Client: The target is a putative quinol monooxygenase from Gammaproteobacteria: MITLLAVLKAKPGQTDALRKVLQGLLLPTRQEPGNLDYALFQLRDAPDTFYMRESWRDQQALDEHIDQPYFQAFIGEMDSLLSLIHISEPTRLTDI

The starting nanobody, numbered sequentially along its chain, is: QVQLVESGGGLVQPGGSLRLSCVDSRSFFITIRMNWYRQAPGKERELVAALKNSRKTNYADSVKGRFTISRDNAKNTVYLQMRDLKPEDTAVYYCNLELLSRGEDDPWGQGTQVTVSS

Here is the predicted structure of the unmutated complex.
Amino acid sequence: MITLLAVLKAKPGQTDALRKVLQGLLLPTRQEPGNLDYALFQLRDAPDTFYMRESWRDQQALDEHIDQPYFQAFIGEMDSLLSLIHISEPTRLTDI
Amino acid sequence: QVQLVESGGGLVQPGGSLRLSCVDSRSFFITIRMNWYRQAPGKERELVAALKNSRKTNYADSVKGRFTISRDNAKNTVYLQMRDLKPEDTAVYYCNLELLSRGEDDPWGQGTQVTVSS
């Protein structure tokens, strides 16, 4: 099982466009057999900043997700919408 | 810090074969595309082979049909199988990963020398 946290920051003026694009990823992603969790968050105090919390069965499931036509379309839009994407494995609490 | 380590280069006669390996000793990354580049003395670095999401490949015309890029997901290793090597293939070969992340530099290896001489 692979657990991810993606932090995404919209370019100035692109918050609403980014939100719509990220919201459009939710249903198709959750329907992938290898997806175990896929949840979008927008920060109240920094509304240009979003988090995507994800869990995938394995690396193959994640690779198949990246290959999806709808995700490839998102990749093609990223540079116009985003100033930052940072992806990490969320904490094992014992590592902090 | 991510570090890519290339290996498998060396000296080979024309018509010979080599398999290059690129091992990723990563912390965590999501890869969009895996690339092999080469740079011959006095020339610009050129893309040789690309593998998108372990499925789609793209090759420079000069190597098409002779080189094969592949990935072993279990070992986090990218390969470049080179066959029917020619003197013009002599170069330093570099591995590069294009990541999903933005605001960070994509990682590069330090290169492995391939020399094809008669």

Consultant: Every structure and every change in binding discussed here is a computational prediction, not an experimental observation.

Client: The first candidate changes asparagine 53 to aspartate in the binder's CDR2. Asn53 hydrogen-bonds to Asp67 on a target helix. What happens?

Consultant: It ranks worse, and no reliable binding pose emerges. A negative charge beside the target's Asp67 is probably repelled.

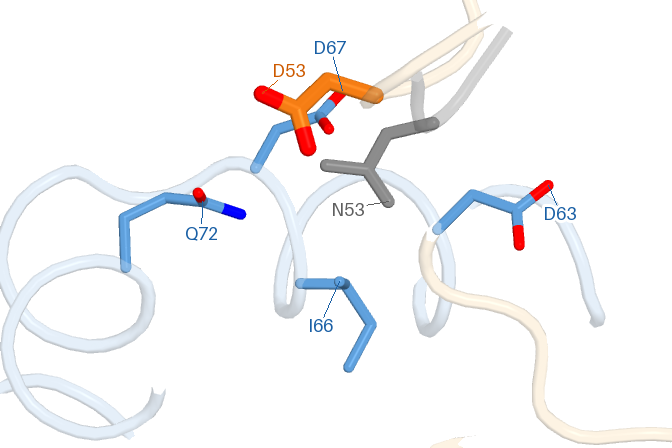
Asparagine 53 to aspartate, overlaid on the parent's pose near target Asp63 and Asp67, with the old side chain gray, the new one orange and target residues blue. Here and below, any dashes link polar atoms that lie close in one sampled model; the description keeps to bonds found in a majority of the models.

Client: What about phenylalanine 28 to methionine in CDR1? The ring lies against the target's Ile2, Leu4, Ser88 and Glu89.

Consultant: This is inferior by the score, and its placement is uncertain. Flexible methionine may replace the flat ring poorly in this starting interface.

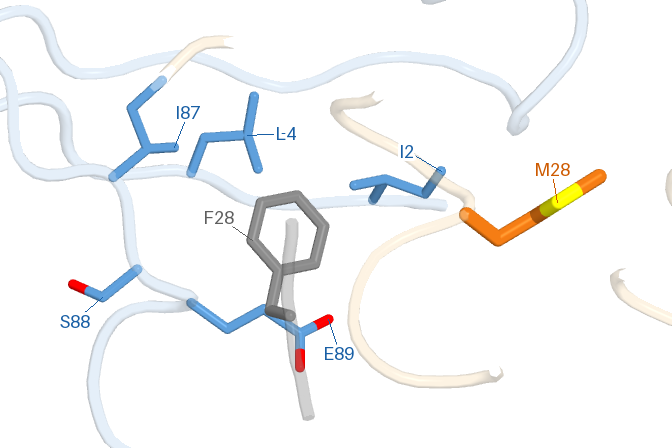
Phenylalanine 28 to methionine, overlaid on the parent's pose near target Ile2, Leu4, Ser88 and Glu89.

Client: In CDR3, Arg102 forms a salt bridge with target Asp79, contacts Leu84 and Ile85, and makes a backbone hydrogen bond to Ile85. How does arginine 102 to methionine fare?

Consultant: It is expected to be a weaker binder, with no dependable pose. Methionine gives up the salt bridge, apparently without a compensating fit.

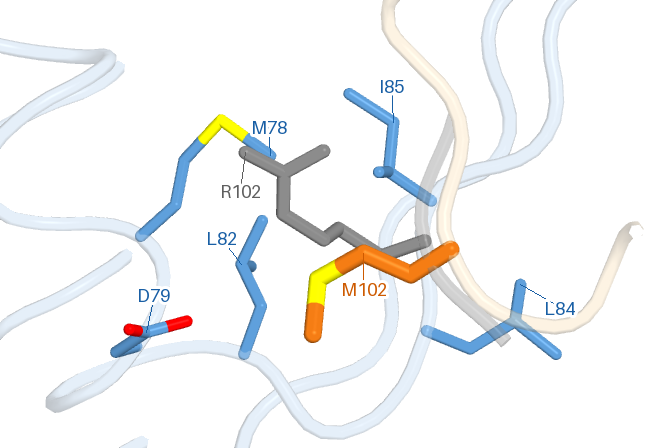
Arginine 102 to methionine, with target Asp79, Leu84 and Ile85.

Client: And serine 101 to alanine? That CDR3 serine only grazes target Ile85.

Consultant: It ranks about the same, so the parent sequence stays. Alanine grazes Ile85 too, suggesting the hydroxyl contributes little.

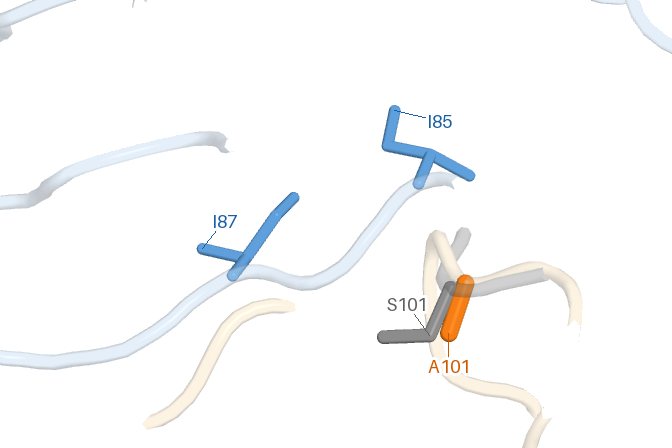
Serine 101 to alanine, with target Ile85 and Ile87.

Client: Suppose that same light contact is changed by serine 101 to glycine.

Consultant: That candidate ranks worse and cannot be placed with confidence. Since alanine is tolerated, glycine's extra backbone freedom may be loosening CDR3.

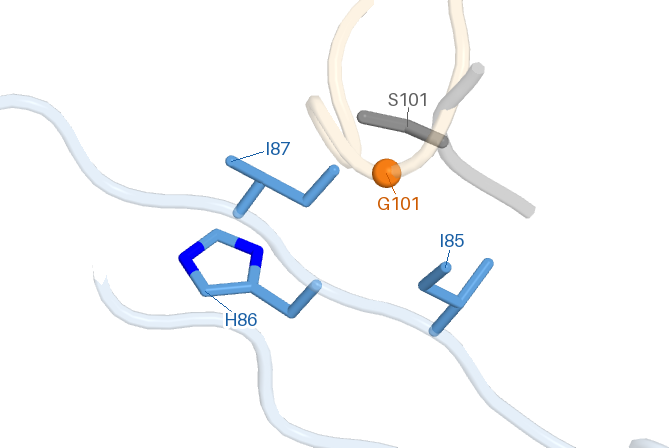
Serine 101 to glycine, with target Ile85, His86 and Ile87.

Client: What does arginine 102 to histidine do, where the arginine pairs with target Asp79?

Consultant: It is inferior by the score, with an unresolved pose. Histidine is shorter and mostly uncharged, so it probably loses the pairing, and its polar ring may suit the nearby hydrophobic residues poorly.

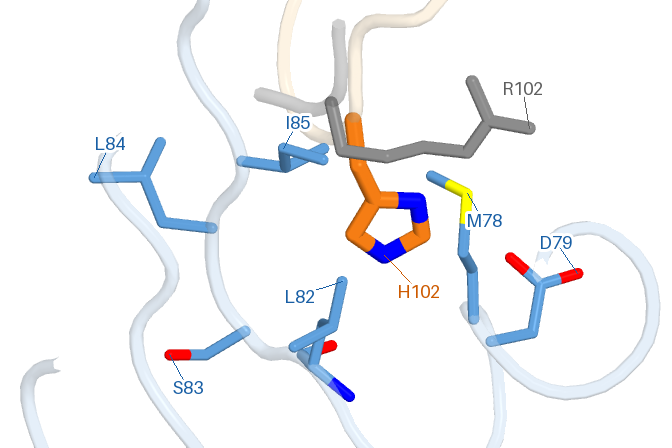
Arginine 102 to histidine, with target Met78, Asp79, Leu84 and Ile85.

Client: In CDR2, Arg55 makes a salt bridge with target Asp67. What comes of arginine 55 to serine?

Consultant: The score is essentially unchanged, and the parent sequence remains. Ser55 hardly reaches Asp67, but the binder's Ser54 gains a hydrogen bond to it, which may offset the loss.

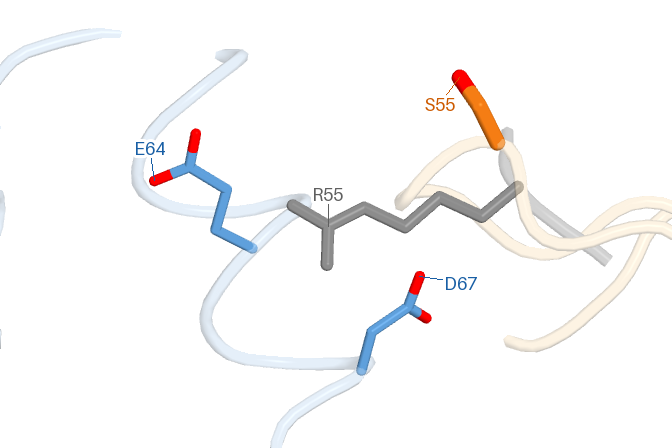
Arginine 55 to serine, with target Glu64 and Asp67.

Client: And asparagine 53 to histidine, replacing that asparagine's hydrogen bond to target Asp67?

Consultant: A weaker binder is predicted, without a trustworthy pose. The ring may be too bulky so close to the target helix.

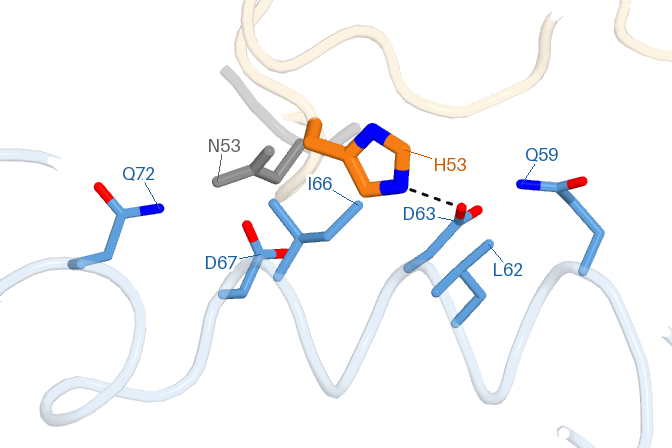
Asparagine 53 to histidine, with target Asp63, Ile66 and Asp67.

Client: Next come asparagine 53 to alanine, arginine 55 to glycine, arginine 102 to valine and glycine 103 to threonine, together. The first two residues engage target Asp67, Arg102 pairs with Asp79, and Gly103 skims Ser83 and Leu84.

Consultant: This candidate is superior by the score and becomes the parent sequence. Ala53 nestles against target Asp63 and Ile66, Gly55 makes no lasting contact, and the binder's Lys52 and Ser54 engage Asp67. Val102 meets target Met78 and the stretch from Leu82 to Ile85, while Thr103 still only skims. The binder's Ile30 loses target Leu62, and its Glu104 loses a hydrogen bond to His86. Compact side chains may fit closely enough to outweigh two lost salt bridges, but no single substitution can take the credit.

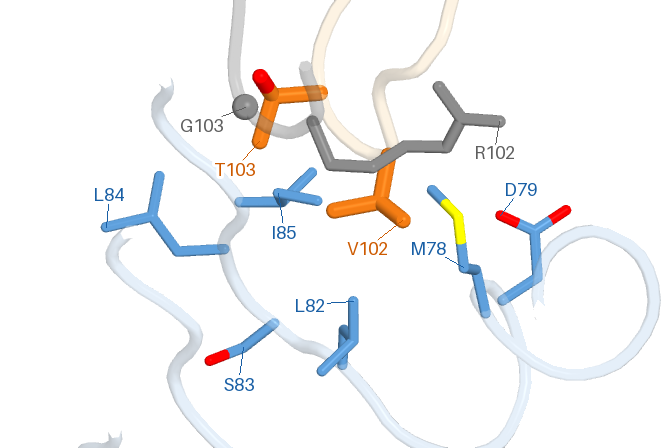
Arginine 102 to valine and glycine 103 to threonine, with target Met78, Asp79 and Leu82 through Ile85.

Client: What about isoleucine 30 to phenylalanine, lysine 52 to tyrosine, alanine 53 to phenylalanine and serine 54 to asparagine? Ile30 touches target Ile66 and Ile87, Ala53 touches Asp63 and Ile66, and the other two contact Asp67.

Consultant: It ranks far worse, and no convincing complex forms. Three new aromatic rings could crowd the target helix, though their effects cannot be separated.

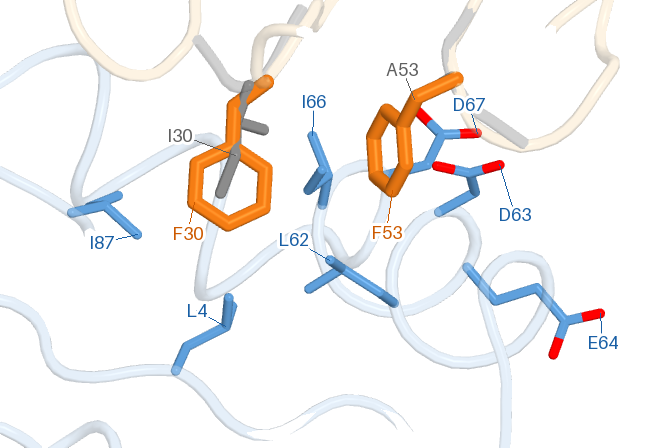
Isoleucine 30 to phenylalanine and alanine 53 to phenylalanine, overlaid on the parent's pose near target Asp63, Ile66, Asp67 and Ile87.

Client: Leu100 in CDR3 sits among the target's Phe71, Ile75, Met78, Ile85 and Ile87. How does leucine 100 to phenylalanine do?

Consultant: It is expected to be a much weaker binder, and its pose is unreliable. The ring is hydrophobic, but probably too large or rigid for this hollow between helix and strand.

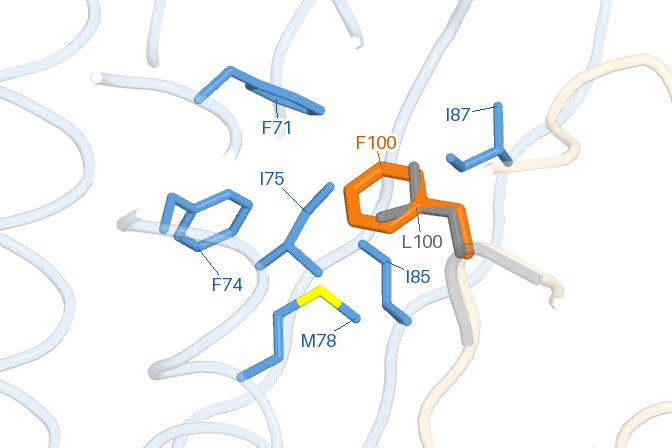
Leucine 100 to phenylalanine, with target Phe71, Ile75, Met78, Ile85 and Ile87.

Client: And leucine 100 to valine, in the same hydrophobic cluster?

Consultant: It is far inferior by the score, again without a credible pose. Valine likely falls short of the surfaces leucine reaches. With both a larger and a smaller residue losing, shape seems to matter.

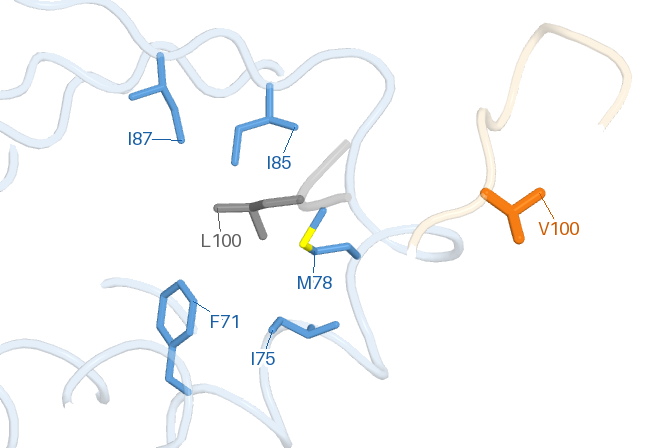
Leucine 100 to valine, overlaid on the parent's pose near target Phe71, Ile75, Met78, Ile85 and Ile87.

Client: Consider phenylalanine 28 to leucine, isoleucine 32 to leucine, alanine 53 to valine and serine 54 to glycine. Phe28 now contacts target Ile87, Ile32 meets Ile75, Ala53 meets Asp63 and Ile66, and Ser54 hydrogen-bonds to Asp67.

Consultant: The combination ranks far worse and has no settled placement. Losing the serine hydroxyl or enlarging position 53 could be responsible, as could the CDR1 changes.

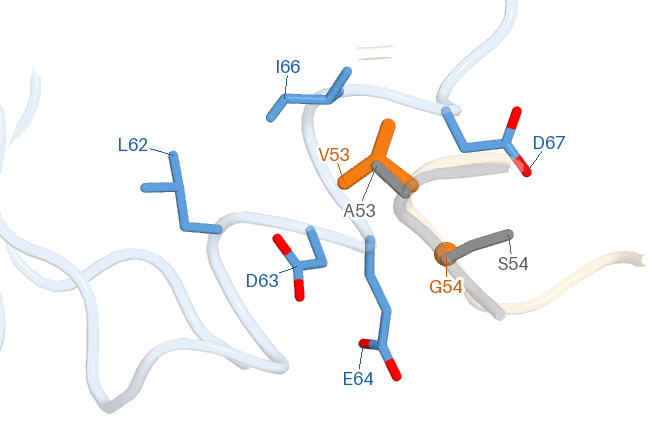
Alanine 53 to valine and serine 54 to glycine, overlaid on the parent's pose near target Asp63, Ile66 and Asp67.

Client: What about methionine 34 to arginine? This CDR1 residue has no consistent contact with the target.

Consultant: It is expected to be a stronger binder and is carried forward as the parent sequence. Arg34 has no consistent contact either, so the contacts do not explain the gain.

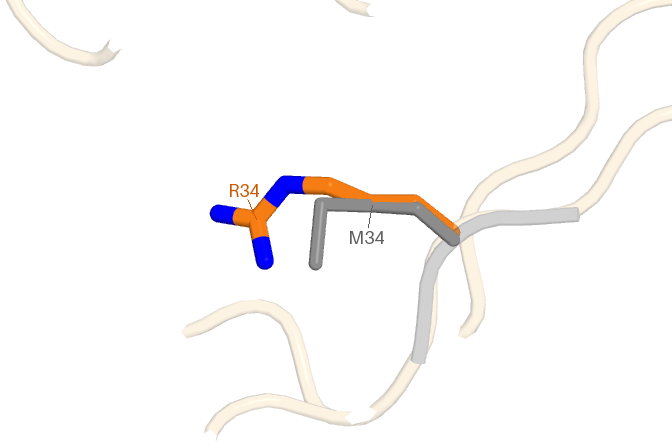
Methionine 34 to arginine, with no target residue near enough to show.

Client: Now take phenylalanine 28 to glycine, threonine 31 to valine, leucine 99 to isoleucine and threonine 103 to glycine. Phe28 by now only brushes target Ile87, Thr103 brushes Ser83 and Leu84, and the others make no persistent contact.

Consultant: It ranks about level, so the parent sequence is kept. Gly28 and Ile99 have no stable target contact, Val31 grazes target Ile66, and Gly103 grazes Asp79. The binder's Ile32 gains target Ile66, while Val102 loses Ser83. These positions look peripheral here, including 28, although opposing effects could cancel.

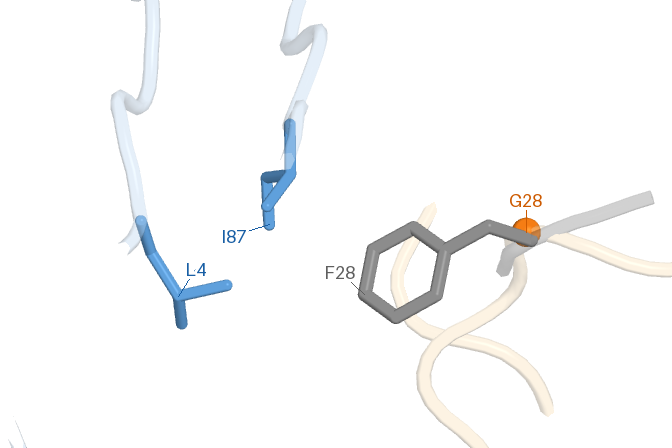
Phenylalanine 28 to glycine, with target Leu4 and Ile87.

Client: And phenylalanine 28 to arginine, isoleucine 32 to tryptophan, leucine 100 to phenylalanine and serine 101 to tryptophan? Ile32 rests on target Ile75 and Leu100 fills the hydrophobic hollow. Phe28 lightly touches Ile87, and Ser101 lightly touches Met78 and Ile85.

Consultant: A much weaker binder is predicted, with no well-defined pose. Phe100 alone was already very costly in an earlier parent, and two tryptophans may add crowding.

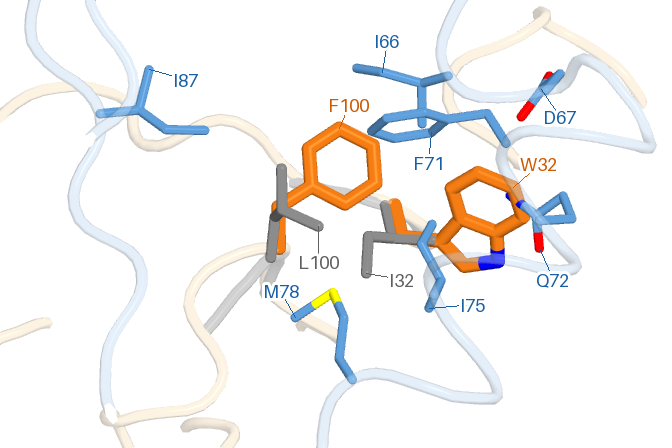
Leucine 100 to phenylalanine and isoleucine 32 to tryptophan, overlaid on the parent's pose near target Phe71, Ile75, Met78 and Ile87.

Client: In CDR2, Lys52 lies against target Asp67. What does lysine 52 to serine give?

Consultant: It ranks better and becomes the parent sequence. Ser52 hydrogen-bonds to Asp67, and so does the backbone of the binder's Ala53, while Ser54 gains contact with target Asp63 and Glu64. The short side chain probably lets the loop settle closer around the aspartate, which appears to matter more than a positive charge.

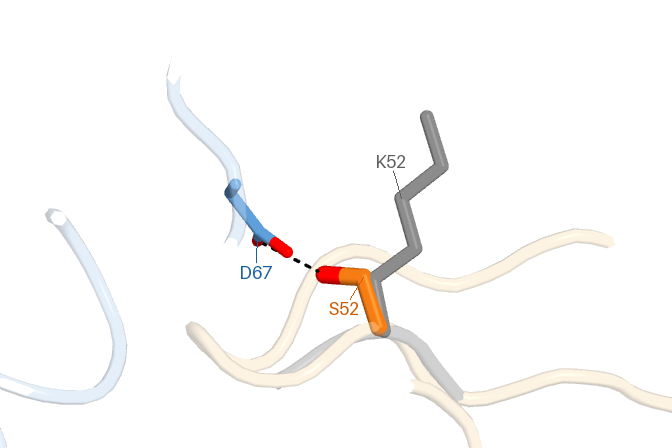
Lysine 52 to serine, with target Asp67.

Client: How about valine 102 to tyrosine? The valine contacts target Met78, Leu82, Ser83 and Leu84.

Consultant: It is inferior by the score. Tyr102 keeps those contacts, adds Ile85, and hydrogen-bonds to Asp79 and the Met78 backbone. However, the binder's Leu100 loses target Ile75, and Ser54 loses Asp63. The ring may shift the binder, trading fit elsewhere for local gains.

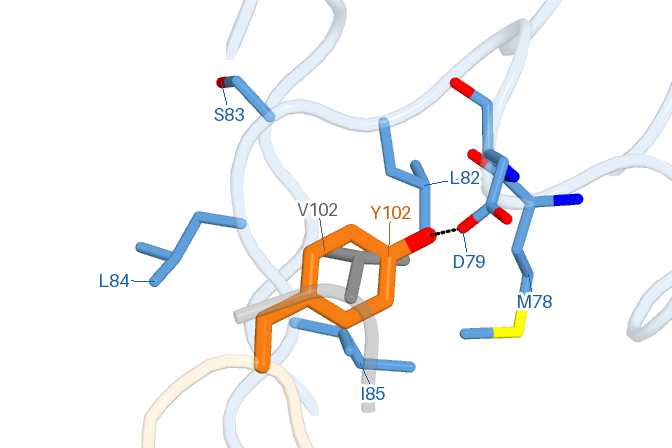
Valine 102 to tyrosine, with target Met78, Asp79 and Leu82 through Ile85.

Client: And threonine 31 to proline in CDR1, where the threonine just brushes target Ile66?

Consultant: This ranks worse. Pro31 still brushes Ile66, and the binder's Val102 gains target Ile85, but Ser54 loses Asp63. Proline may constrain CDR1 unfavorably, though these small contact changes give no clear explanation.

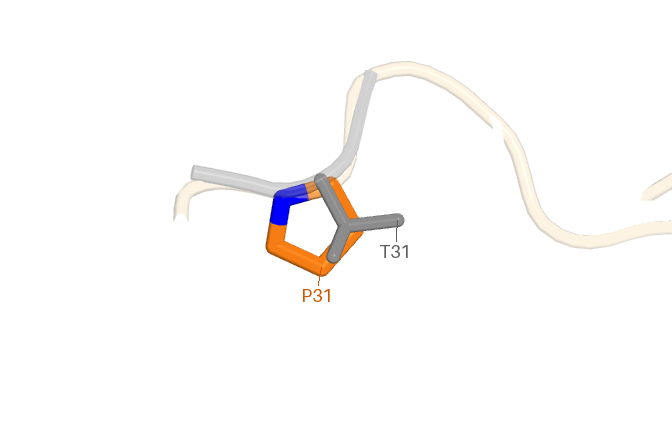
Threonine 31 to proline, with no target residue near enough to show.

Client: Which design is best overall?

Consultant: The candidate that introduces Ser52, which also carries Arg34, Ala53, Gly55, Val102 and Thr103. It ranks far better than the start, and its interface is predicted with confidence. Its sequence is: QVQLVESGGGLVQPGGSLRLSCVDSRSFFITIRRNWYRQAPGKERELVAALSASGKTNYADSVKGRFTISRDNAKNTVYLQMRDLKPEDTAVYYCNLELLSVTEDDPWGQGTQVTVSS

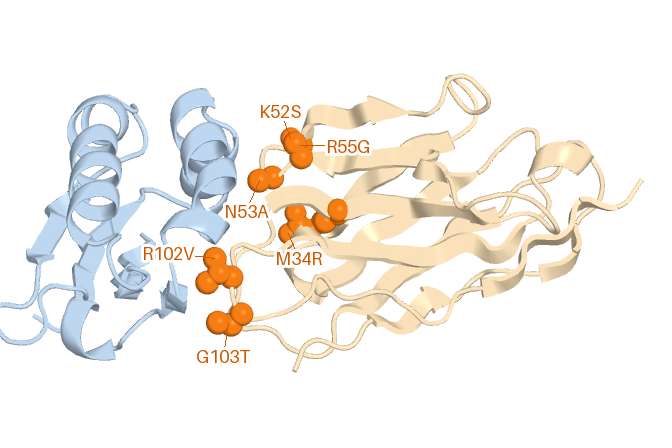
The final complex, with the target pale blue, the binder pale orange and side chains that differ from the start as orange spheres.

Client: So what does this target want from a binder?

Consultant: The predictions favor two anchors. One is hydrophobic: the binder's Leu100 fits among target Phe71, Ile75, Met78, Ile85 and Ile87. Around it, Ile30 covers target Ile66 and Ile87, Ile32 covers Ile75, and compact Val102 meets Met78 and Leu82 through Leu84.

The other is a CDR2 of small residues against the target's acidic helix. Ser52 and Ser54 offer hydrogen bonds to Asp67, with Ala53 fitting against Asp63 and Ile66. The binder's framework Arg71 keeps a salt bridge to Asp63, whereas the original salt bridges from positions 55 and 102 appear dispensable in the right combination. Arg34 is also favored, for reasons that are unclear.

In the binder, the predictions argue against acidic or bulky residues at 53, phenylalanine or valine at 100, glycine at 101, proline at 31, and methionine, histidine or tyrosine at 102. Close fit at both anchors appears to count for more than added bulk or extra contacts at one spot.